# Fitting a nanobody to a charged helical surface

Burying hydrophobic side chains favors association, but burying charges costs energy unless they find partners. This site on bacterial 6-carboxy-5,6,7,8-tetrahydropterin synthase poses both sides of the problem: its helices and loops set leucines, valines and isoleucines among acidic and basic residues.

Target sequence: MKLEVYREVQFSSAHRLRNYRGKCENLHGHNWRVRLFVTREKLDETGFVMDFKVLDAVLKDIMELLDHKDLNSLKEFETVNPTAENIALLVFRLAEEKISVIDKEAKVSKVCVWESDKSCAIVEA

Starting nanobody: QVQLVESGGGLVQAGGSLRLSCAASGSISSFLIMGWYRQAPGKQRELVAAIVGDGATSYADSVKGRFTISRDNAKNTVYLQMNSLKPGDTAVYYCNLKRILVYGSEDYWGQGTQVTVSS

Backbone model:
């Protein structure tokens, strides 16, 4: 049996799609929504997969990198477009690195990034 | 490009203390993962301490309770306070800053500073 928890945050940033024809080739903004899912095979001694306050702190650090930015100007998106998919991949990798330092038995299982209320990209382990 | 300069190493007697500093040539606030590694002769480089984000820290078992990692974003500097030093702590200590990309990562390393603990 696999137990999983998540926390959700939002950030506001602009992006554009390089080498794309359409409205998205021009700089524009979104209120991006992000869910980070973490799983554990056996609960810790307190009975958690991971404390929600710890997950919030992980997400806060990641959001400070992304929030109120022109995403195309970030080094992280220098060679790839900041699509919802690539934002989700970056968040997944950042969370993996941070969580591996905090808790060696917890694993990032999924990241969901909403570009809008109905448009979501999902990265699963 | 970010350049890292370590300082604070040297020769110290067992039981003594040293404070290592790693000064960066640019802002460190955009790096989510910072760490100190060490390499003793004939051994692989090992993680000693890491600091993540707002100050979540991790330590190798051999240094827990004796070493403390910290960062000062205003000074673009990462520190390692080493107390109760033992001869087994003798190594070259390296500072590392890591940026995670969508694909791959960028690691920045200092040149290292020698720490020698005599008995």
């Amino acid at each position: 049996m696999k137990l999983e928890v998540y926390r959700e945050v939002q950030f506001s940033s602009a992006h554009r799609l390089r080498n794309y024809r359409g409205k998205c080739e021009n700089l524009h903004g979104h209120n991006w929504r992000v869910r980070l899912f973490v799983t554990r095979e056996k609960l810790d001694e307190t009975g958690f997969v991971m404390d929600f306050k710890v997950l919030d702190a992980v997400l806060k650090d990641i959001m400070e990198l992304l929030d109120h930015k022109d995403l195309n100007s970030l080094k992280e998106f220098e060679t790839v477009n900041p699509t919802a998919e690539n934002i989700a991949l970056l968040v997944f990798r950042l969370a993996e690195e941070k969580i591996s330092v905090i808790d060696k038995e917890a694993k990032v299982s999924k990241v969901c990034v909403w570009e809008s209320d109905k448009s979501c990209a999902i990265v699963e382990a | 490009q970010v350049q890292l300069v370590e300082s604070g190493g040297g020769l110290v007697q067992a039981g003594g203390s040293l404070r290592l500093s790693c000064a960066a040539s640019g802002s460190i606030s955009s790096f989510l993962i910072m760490g100190w590694y060490r390499q003793a002769p004939g051994k692989q480089r090992e993680l000693v301490a890491a600091i993540v984000g707002d100050g979540a820290t991790s330590y190798a078992d051999s240094v827990k309770g004796r070493f403390t990692i910290s960062r000062d974003n205003a000074k673009n500097t990462v520190y390692l306070q080493m107390n109760s030093l033992k001869p087994g702590d003798t190594a070259v200590y390296y500072c590392n800053l890591k940026r995670i990309l969508v694909y791959g990562s960028e690691d920045y390393w200092g040149q290292g500073t020698q720490v020698t603990v005599s008995s």

All structures here are predicted, and the binding outcomes are computed from them rather than measured. Numbering is sequential along each chain and follows no antibody scheme. Each trial alters the reference, the best design so far, and is compared with it.

## CDR2 and the base of CDR3

Trial 1 combines Ala50Pro in CDR2 with Arg99Leu in CDR3. Ala50 has no consistent partner, while Arg99 forms a salt bridge with target Glu76 but also lies against target Lys75. Predicted affinity is much higher, and this design becomes the reference. Pro50 takes over contact with target Val101 from binder Ser58, and Leu99 rests against Lys75. Relief of charge repulsion and new hydrophobic packing are both plausible reasons, but neither change is tested alone.

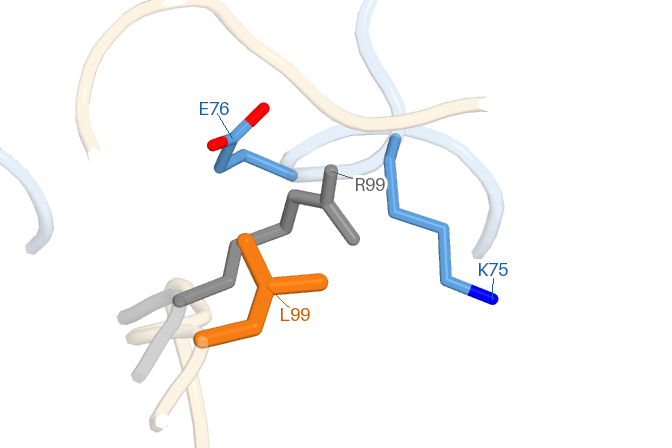
Arg99Leu beside target Lys75 and Glu76, with the old side chain gray, the new one orange and target residues blue. Only one of the repeated predictions is pictured each time, with dashes for its possible hydrogen bonds; a bond that most other predictions lack is treated as absent in the text.

## Nonpolar contacts across the three loops

Trial 2 makes Val102Trp in CDR3, where the valine nestles among target Phe77, Val80, Asn86 and Leu89. The change is expected to reduce affinity sharply. No reliable binding arrangement emerges, probably because an indole ring is too bulky for this recess.

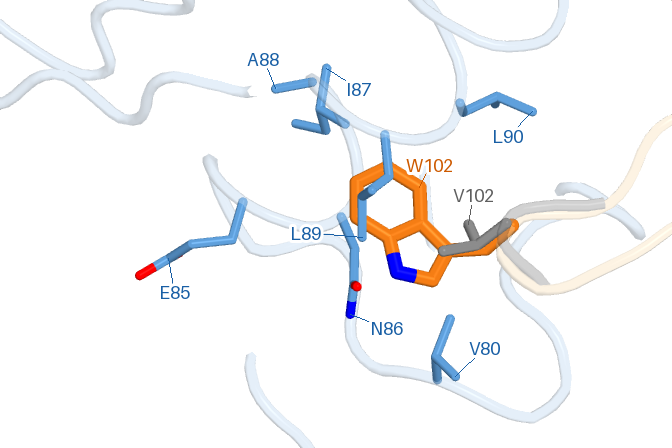
Val102Trp overlaid on the reference pose, near target Val80, Asn86 and Leu89.

Trial 3, Ile33Glu, replaces a CDR1 side chain lying against target Glu97. The calculation strongly disfavors it. The complex cannot be placed with confidence, but setting one carboxylate beside another would likely cause repulsion.

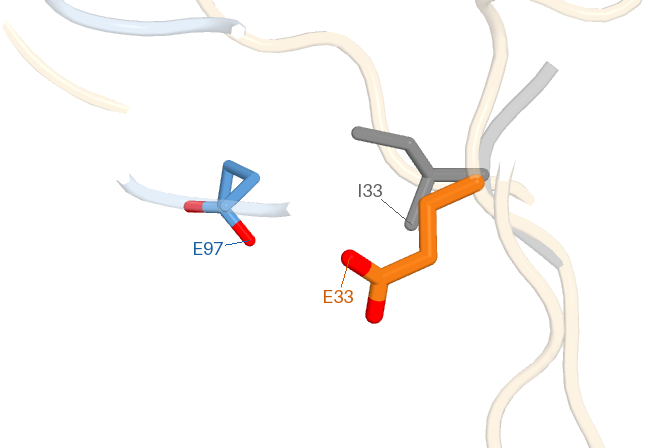
Ile33Glu overlaid on the reference pose, beside target Glu97.

Trial 4 returns to the valine in the target's Phe77 recess with Val102Leu. Predicted binding is greatly reduced. Leucine keeps valine's partners, reaches target Glu76 and Leu90, and makes a backbone hydrogen bond to target Arg93, yet binder Tyr103 loses target Val80. Even one extra carbon may displace the neighboring residue, so more contacts need not mean a better fit.

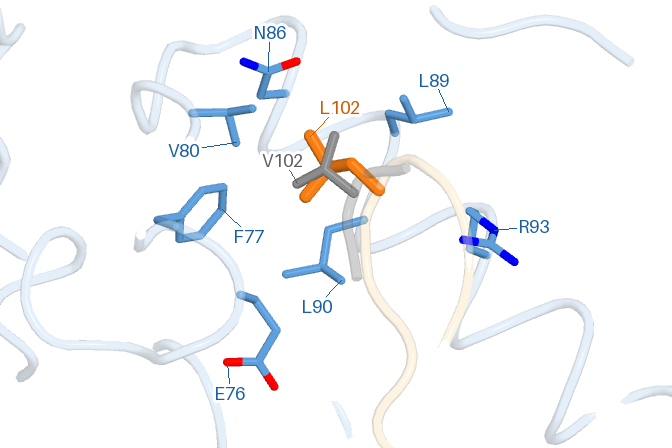
Val102Leu among target Glu76, Phe77, Val80, Asn86, Leu89, Leu90 and Arg93.

In trial 5, Pro50Asp replaces the proline touching target Val101. This variant is expected to be a much weaker binder. Its position on the target is uncertain; presumably aspartate pays to shed water beside a valine that offers no polar partner.

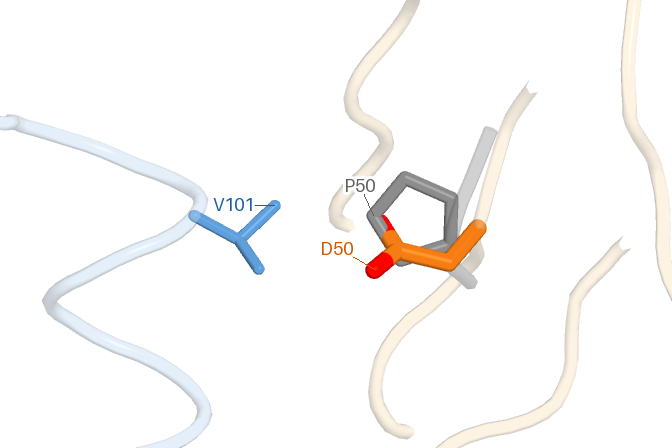
Pro50Asp overlaid on the reference pose, beside target Val101.

## CDR3 beside target Glu97

Trial 6 makes Ile100Thr, at a residue lying across target Arg93, Leu94 and Glu97. Predicted affinity is lower. Threonine retains these neighbors and adds a hydrogen bond to Glu97, which apparently does not repay the lost hydrophobic surface. Even charged residues have carbon-rich stems that a nonpolar side chain can cover.

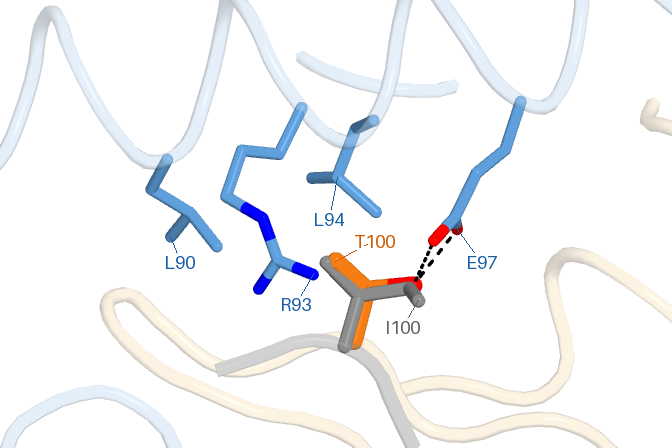
Ile100Thr with target Leu90, Arg93, Leu94 and Glu97.

Trial 7, Lys98Phe, changes the binder lysine that forms a salt bridge with target Glu97. Predicted binding falls steeply. Phenylalanine only grazes the glutamate, suggesting that a neutral ring cannot stand in for the charge pair.

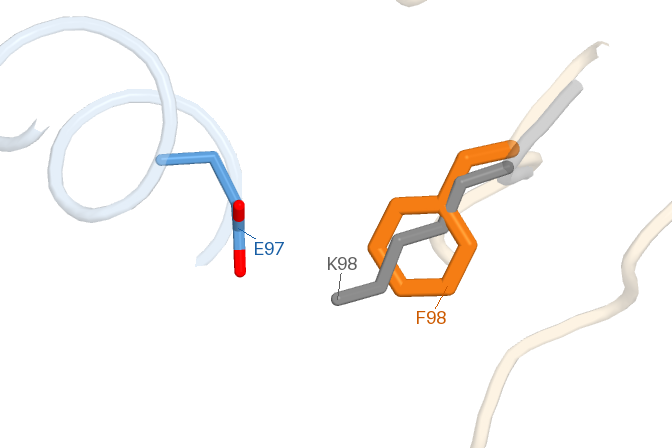
Binder Lys98Phe beside target Glu97.

## The CDR2 turn and the CDR3 tip

Trial 8 pairs Ala56Phe with Val102Leu. In the reference, Ala56 touches target Lys98 and Val102 occupies the target's Phe77 recess. The pair is expected to reduce affinity. Phe56 reaches target Val54, Ala57 and Ile102, while Leu102 repeats its earlier contacts and binder Tyr103 again loses target Val80. The setback is smaller than with Val102Leu alone, so Phe56 may partly compensate.

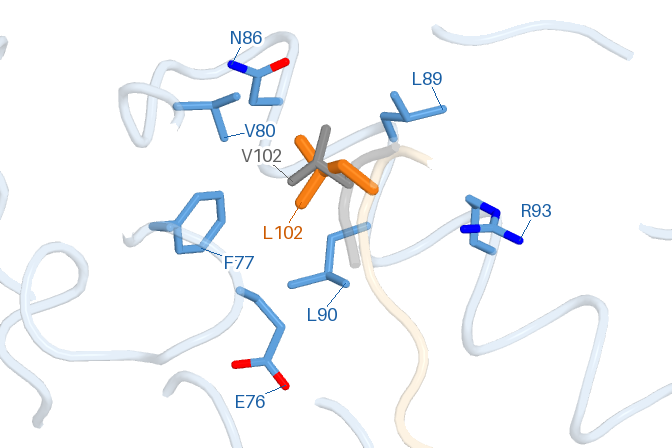
Val102Leu with target residues including Phe77, Val80, Asn86 and Leu89.

Trial 9 makes Gly53Tyr, where glycine just brushes target Asp61 and Lys98. Predicted affinity is far lower. Tyrosine finds no lasting partner, so its contacts explain little; the turn may need glycine's small size or backbone freedom.

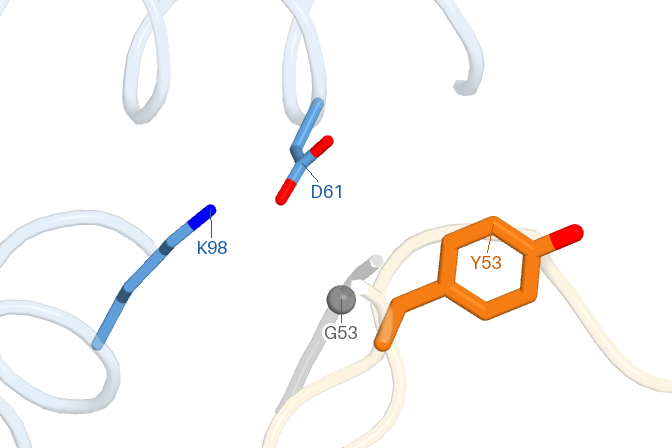
Gly53Tyr near target Asp61 and Lys98.

## The helical face and its charged borders

Trial 10 combines Phe31Glu with Ile100Trp. Phe31, in CDR1, covers target Asp61 and Leu94, while Ile100 spans target Arg93, Leu94 and Glu97. The pair is heavily disfavored by the calculation. No dependable pose results, and either the added charge or crowding by tryptophan could be responsible.

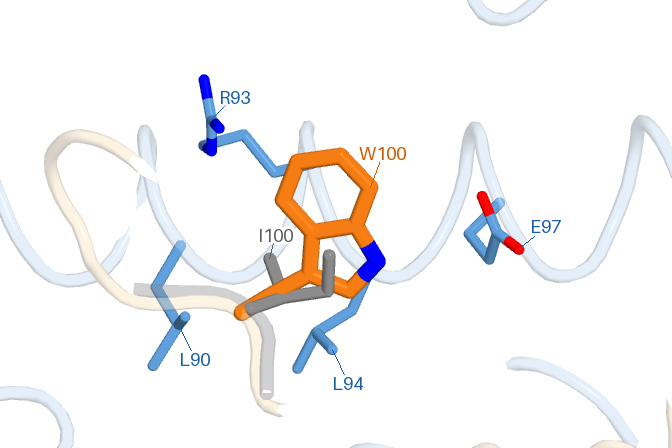
Ile100Trp with target Leu90, Arg93, Leu94 and Glu97.

Trial 11 joins Pro50Lys, at the contact with target Val101, to Glu106Ser, at a salt bridge with target Lys75. A much weaker binder is expected. The model settles on no clear arrangement. Charge beside a nonpolar residue and loss of an ion pair may both contribute.

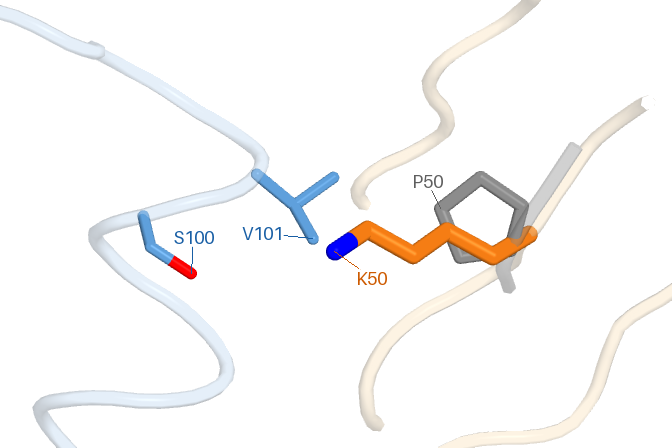
Pro50Lys overlaid on the reference pose, near target Ser100 and Val101.

Trial 12, Ile100Gly, removes the side chain covering target Arg93, Leu94 and Glu97. Predicted binding is greatly reduced. Glycine hardly reaches the helix, and binder Lys98 loses its salt bridge to target Glu97, although binder Phe31 gains contact with target Lys98. The decline from isoleucine through threonine to glycine suggests that nonpolar bulk matters here.

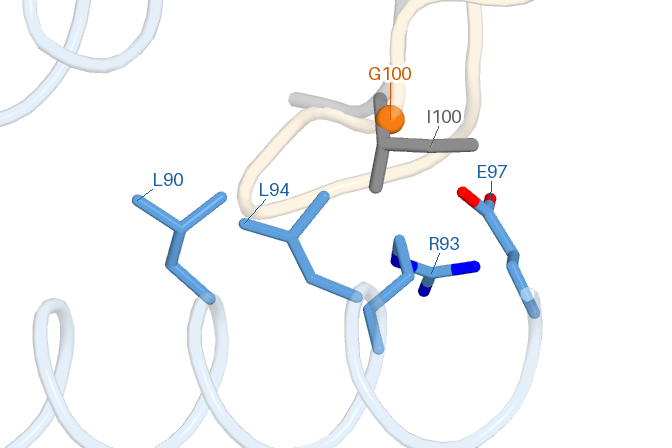
Ile100Gly facing target Leu90, Arg93, Leu94 and Glu97.

Trial 13 makes Phe31Asn and Asp54Ser. Phe31 touches target Asp61 and Leu94. Asp54 pairs with target Lys98 and makes a backbone hydrogen bond to Asp61, despite their like charges. Predicted binding is essentially unchanged, and the reference stays. Both new residues make only glancing contact, but binder Ile33 now meets target Lys98, and binder Gly53 and Ser58 gain hydrogen bonds to target Asp61 and Val101, respectively. These gains, with less repulsion, may balance the losses.

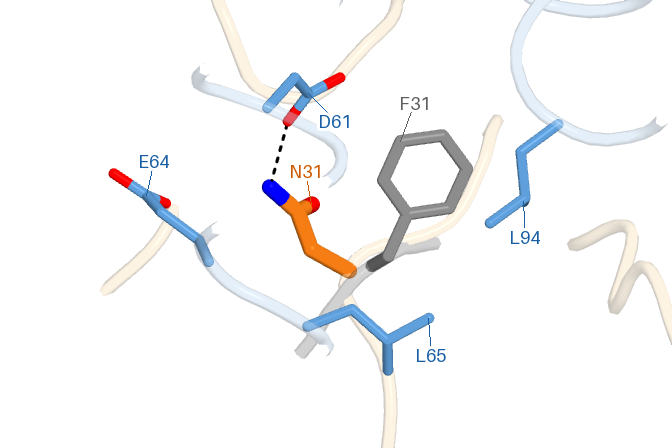
Phe31Asn near target Asp61, Glu64, Leu65 and Leu94.

Trial 14 combines Leu101Asp with Glu106Asp. Leu101 lies along target Lys75 and Glu76, its backbone hydrogen bonded to target Arg93, while Glu106 pairs with Lys75. Predicted affinity drops substantially. Asp101 retains only Glu76, and Asp106 has no stable partner. Binder Lys98, Leu99 and Tyr103 also lose contacts, though binder Val102 gains a backbone bond to Arg93. Position 101 may be a poor place for an acid, and Asp106 may be too short to reach the lysine.

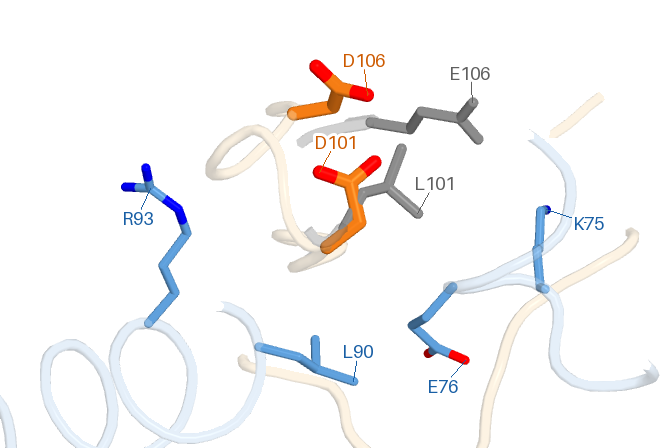
Leu101Asp and Glu106Asp with target Lys75, Glu76, Leu90 and Arg93.

## CDR1 and the neighboring CDR2 turn

Trial 15 makes Leu32Ala. This leucine touches target Leu94 in the starting design but has no persistent contact in the reference. The change is expected to enhance affinity and is carried forward. Alanine has no steady partner either, but neighboring Phe31 gains contact with target Lys98. The benefit is probably indirect, with a smaller side chain letting CDR1 settle differently.

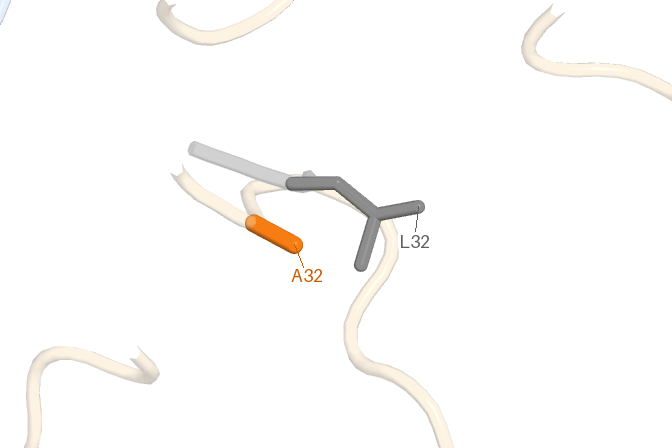
Leu32Ala, with no target residue close enough to draw.

Trial 16 applies Ile33Pro and Gly53Leu to the new reference, where Ile33 meets target Glu97 and Gly53 skims target Asp61. Predicted binding is reduced. Pro33 keeps Glu97, and Leu53 reaches target Ala57, Val58, Asp61 and Ile102. Despite further gains nearby, binder Phe31 loses target Ile62 and Leu94, and binder Ser29 loses its hydrogen bond to target Glu76. Either change might unseat CDR1.

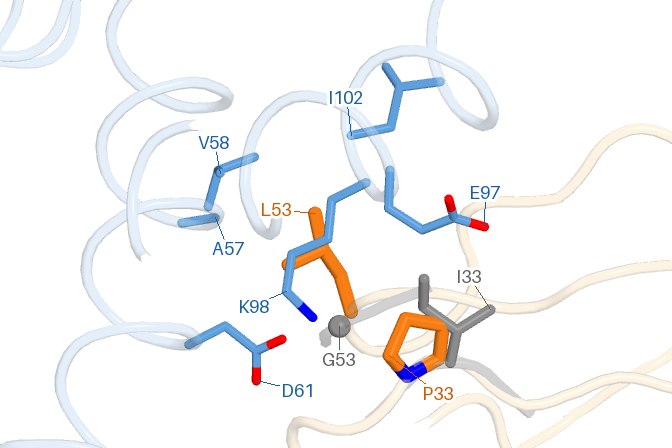
Gly53Leu and Ile33Pro near target Ala57, Val58, Asp61, Glu97 and Ile102, with the earlier binder overlaid on the new pose.

Trial 17 pairs Phe31Glu with Gly53Ala. Phe31 now contacts target Asp61, Ile62, Leu65, Leu94 and Lys98, while Gly53 lightly touches Asp61. The calculation disfavors the pair. Glu31 forms a salt bridge with target Lys98 but sits near the negative Asp61, and Ala53 adds little. Binder Asp54 loses its bonds to both of those residues, and binder Ala56 loses the lysine. The new ion pair may merely replace an existing one while adding repulsion.

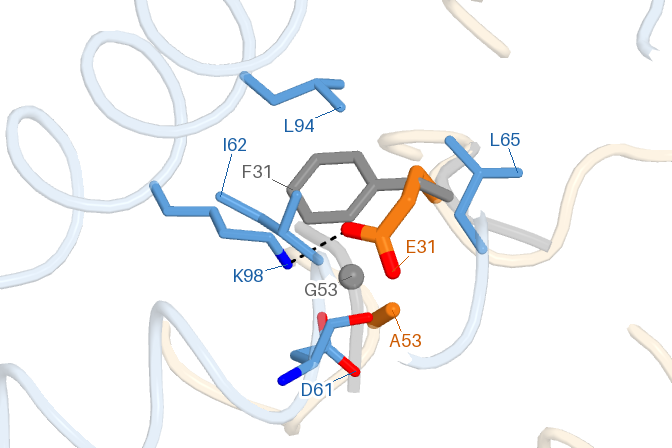
Phe31Glu and Gly53Ala with target Asp61, Ile62, Leu65, Leu94 and Lys98.

## The interface as a whole

The best design comes from trial 15 and carries Leu32Ala, Ala50Pro and Arg99Leu. Its interface is modelled with confidence, and its predicted affinity is much higher than that of the starting nanobody.

Final sequence: QVQLVESGGGLVQAGGSLRLSCAASGSISSFAIMGWYRQAPGKQRELVAPIVGDGATSYADSVKGRFTISRDNAKNTVYLQMNSLKPGDTAVYYCNLKLILVYGSEDYWGQGTQVTVSS

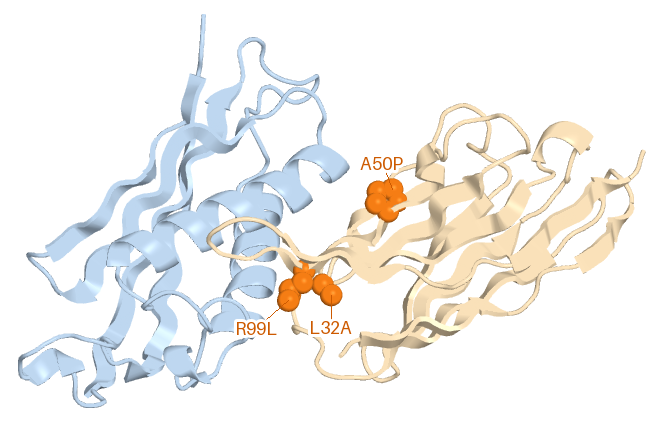
The final complex, with the target pale blue, the binder pale orange and the side chains changed by Leu32Ala, Ala50Pro and Arg99Leu as orange spheres.

The predictions favor a largely hydrophobic CDR3 of closely matched size. Ile100 covers the target helix around Leu94, Val102 fits the recess, Tyr103 meets target Val80 and Leu89, and Leu99 and Leu101 lie along target Lys75. The loop's backbone hydrogen bonds to target Arg93, and Glu106 pairs with Lys75. Lysine is preferred to phenylalanine at binder position 98, although its salt bridge is not seen in the final model.

In the other loops, the calculation favors small Ala32, nonpolar Ile33, flexible Gly53 and an uncharged residue at position 50. Phe31 and Asp54 contact the target around Asp61, though replacing them together with asparagine and serine is tolerated in the earlier reference. The changes predicted to be worth avoiding are extra bulk at binder positions 102 and 53, a smaller or more polar side chain at 100, and acids facing target Glu97 or Val101.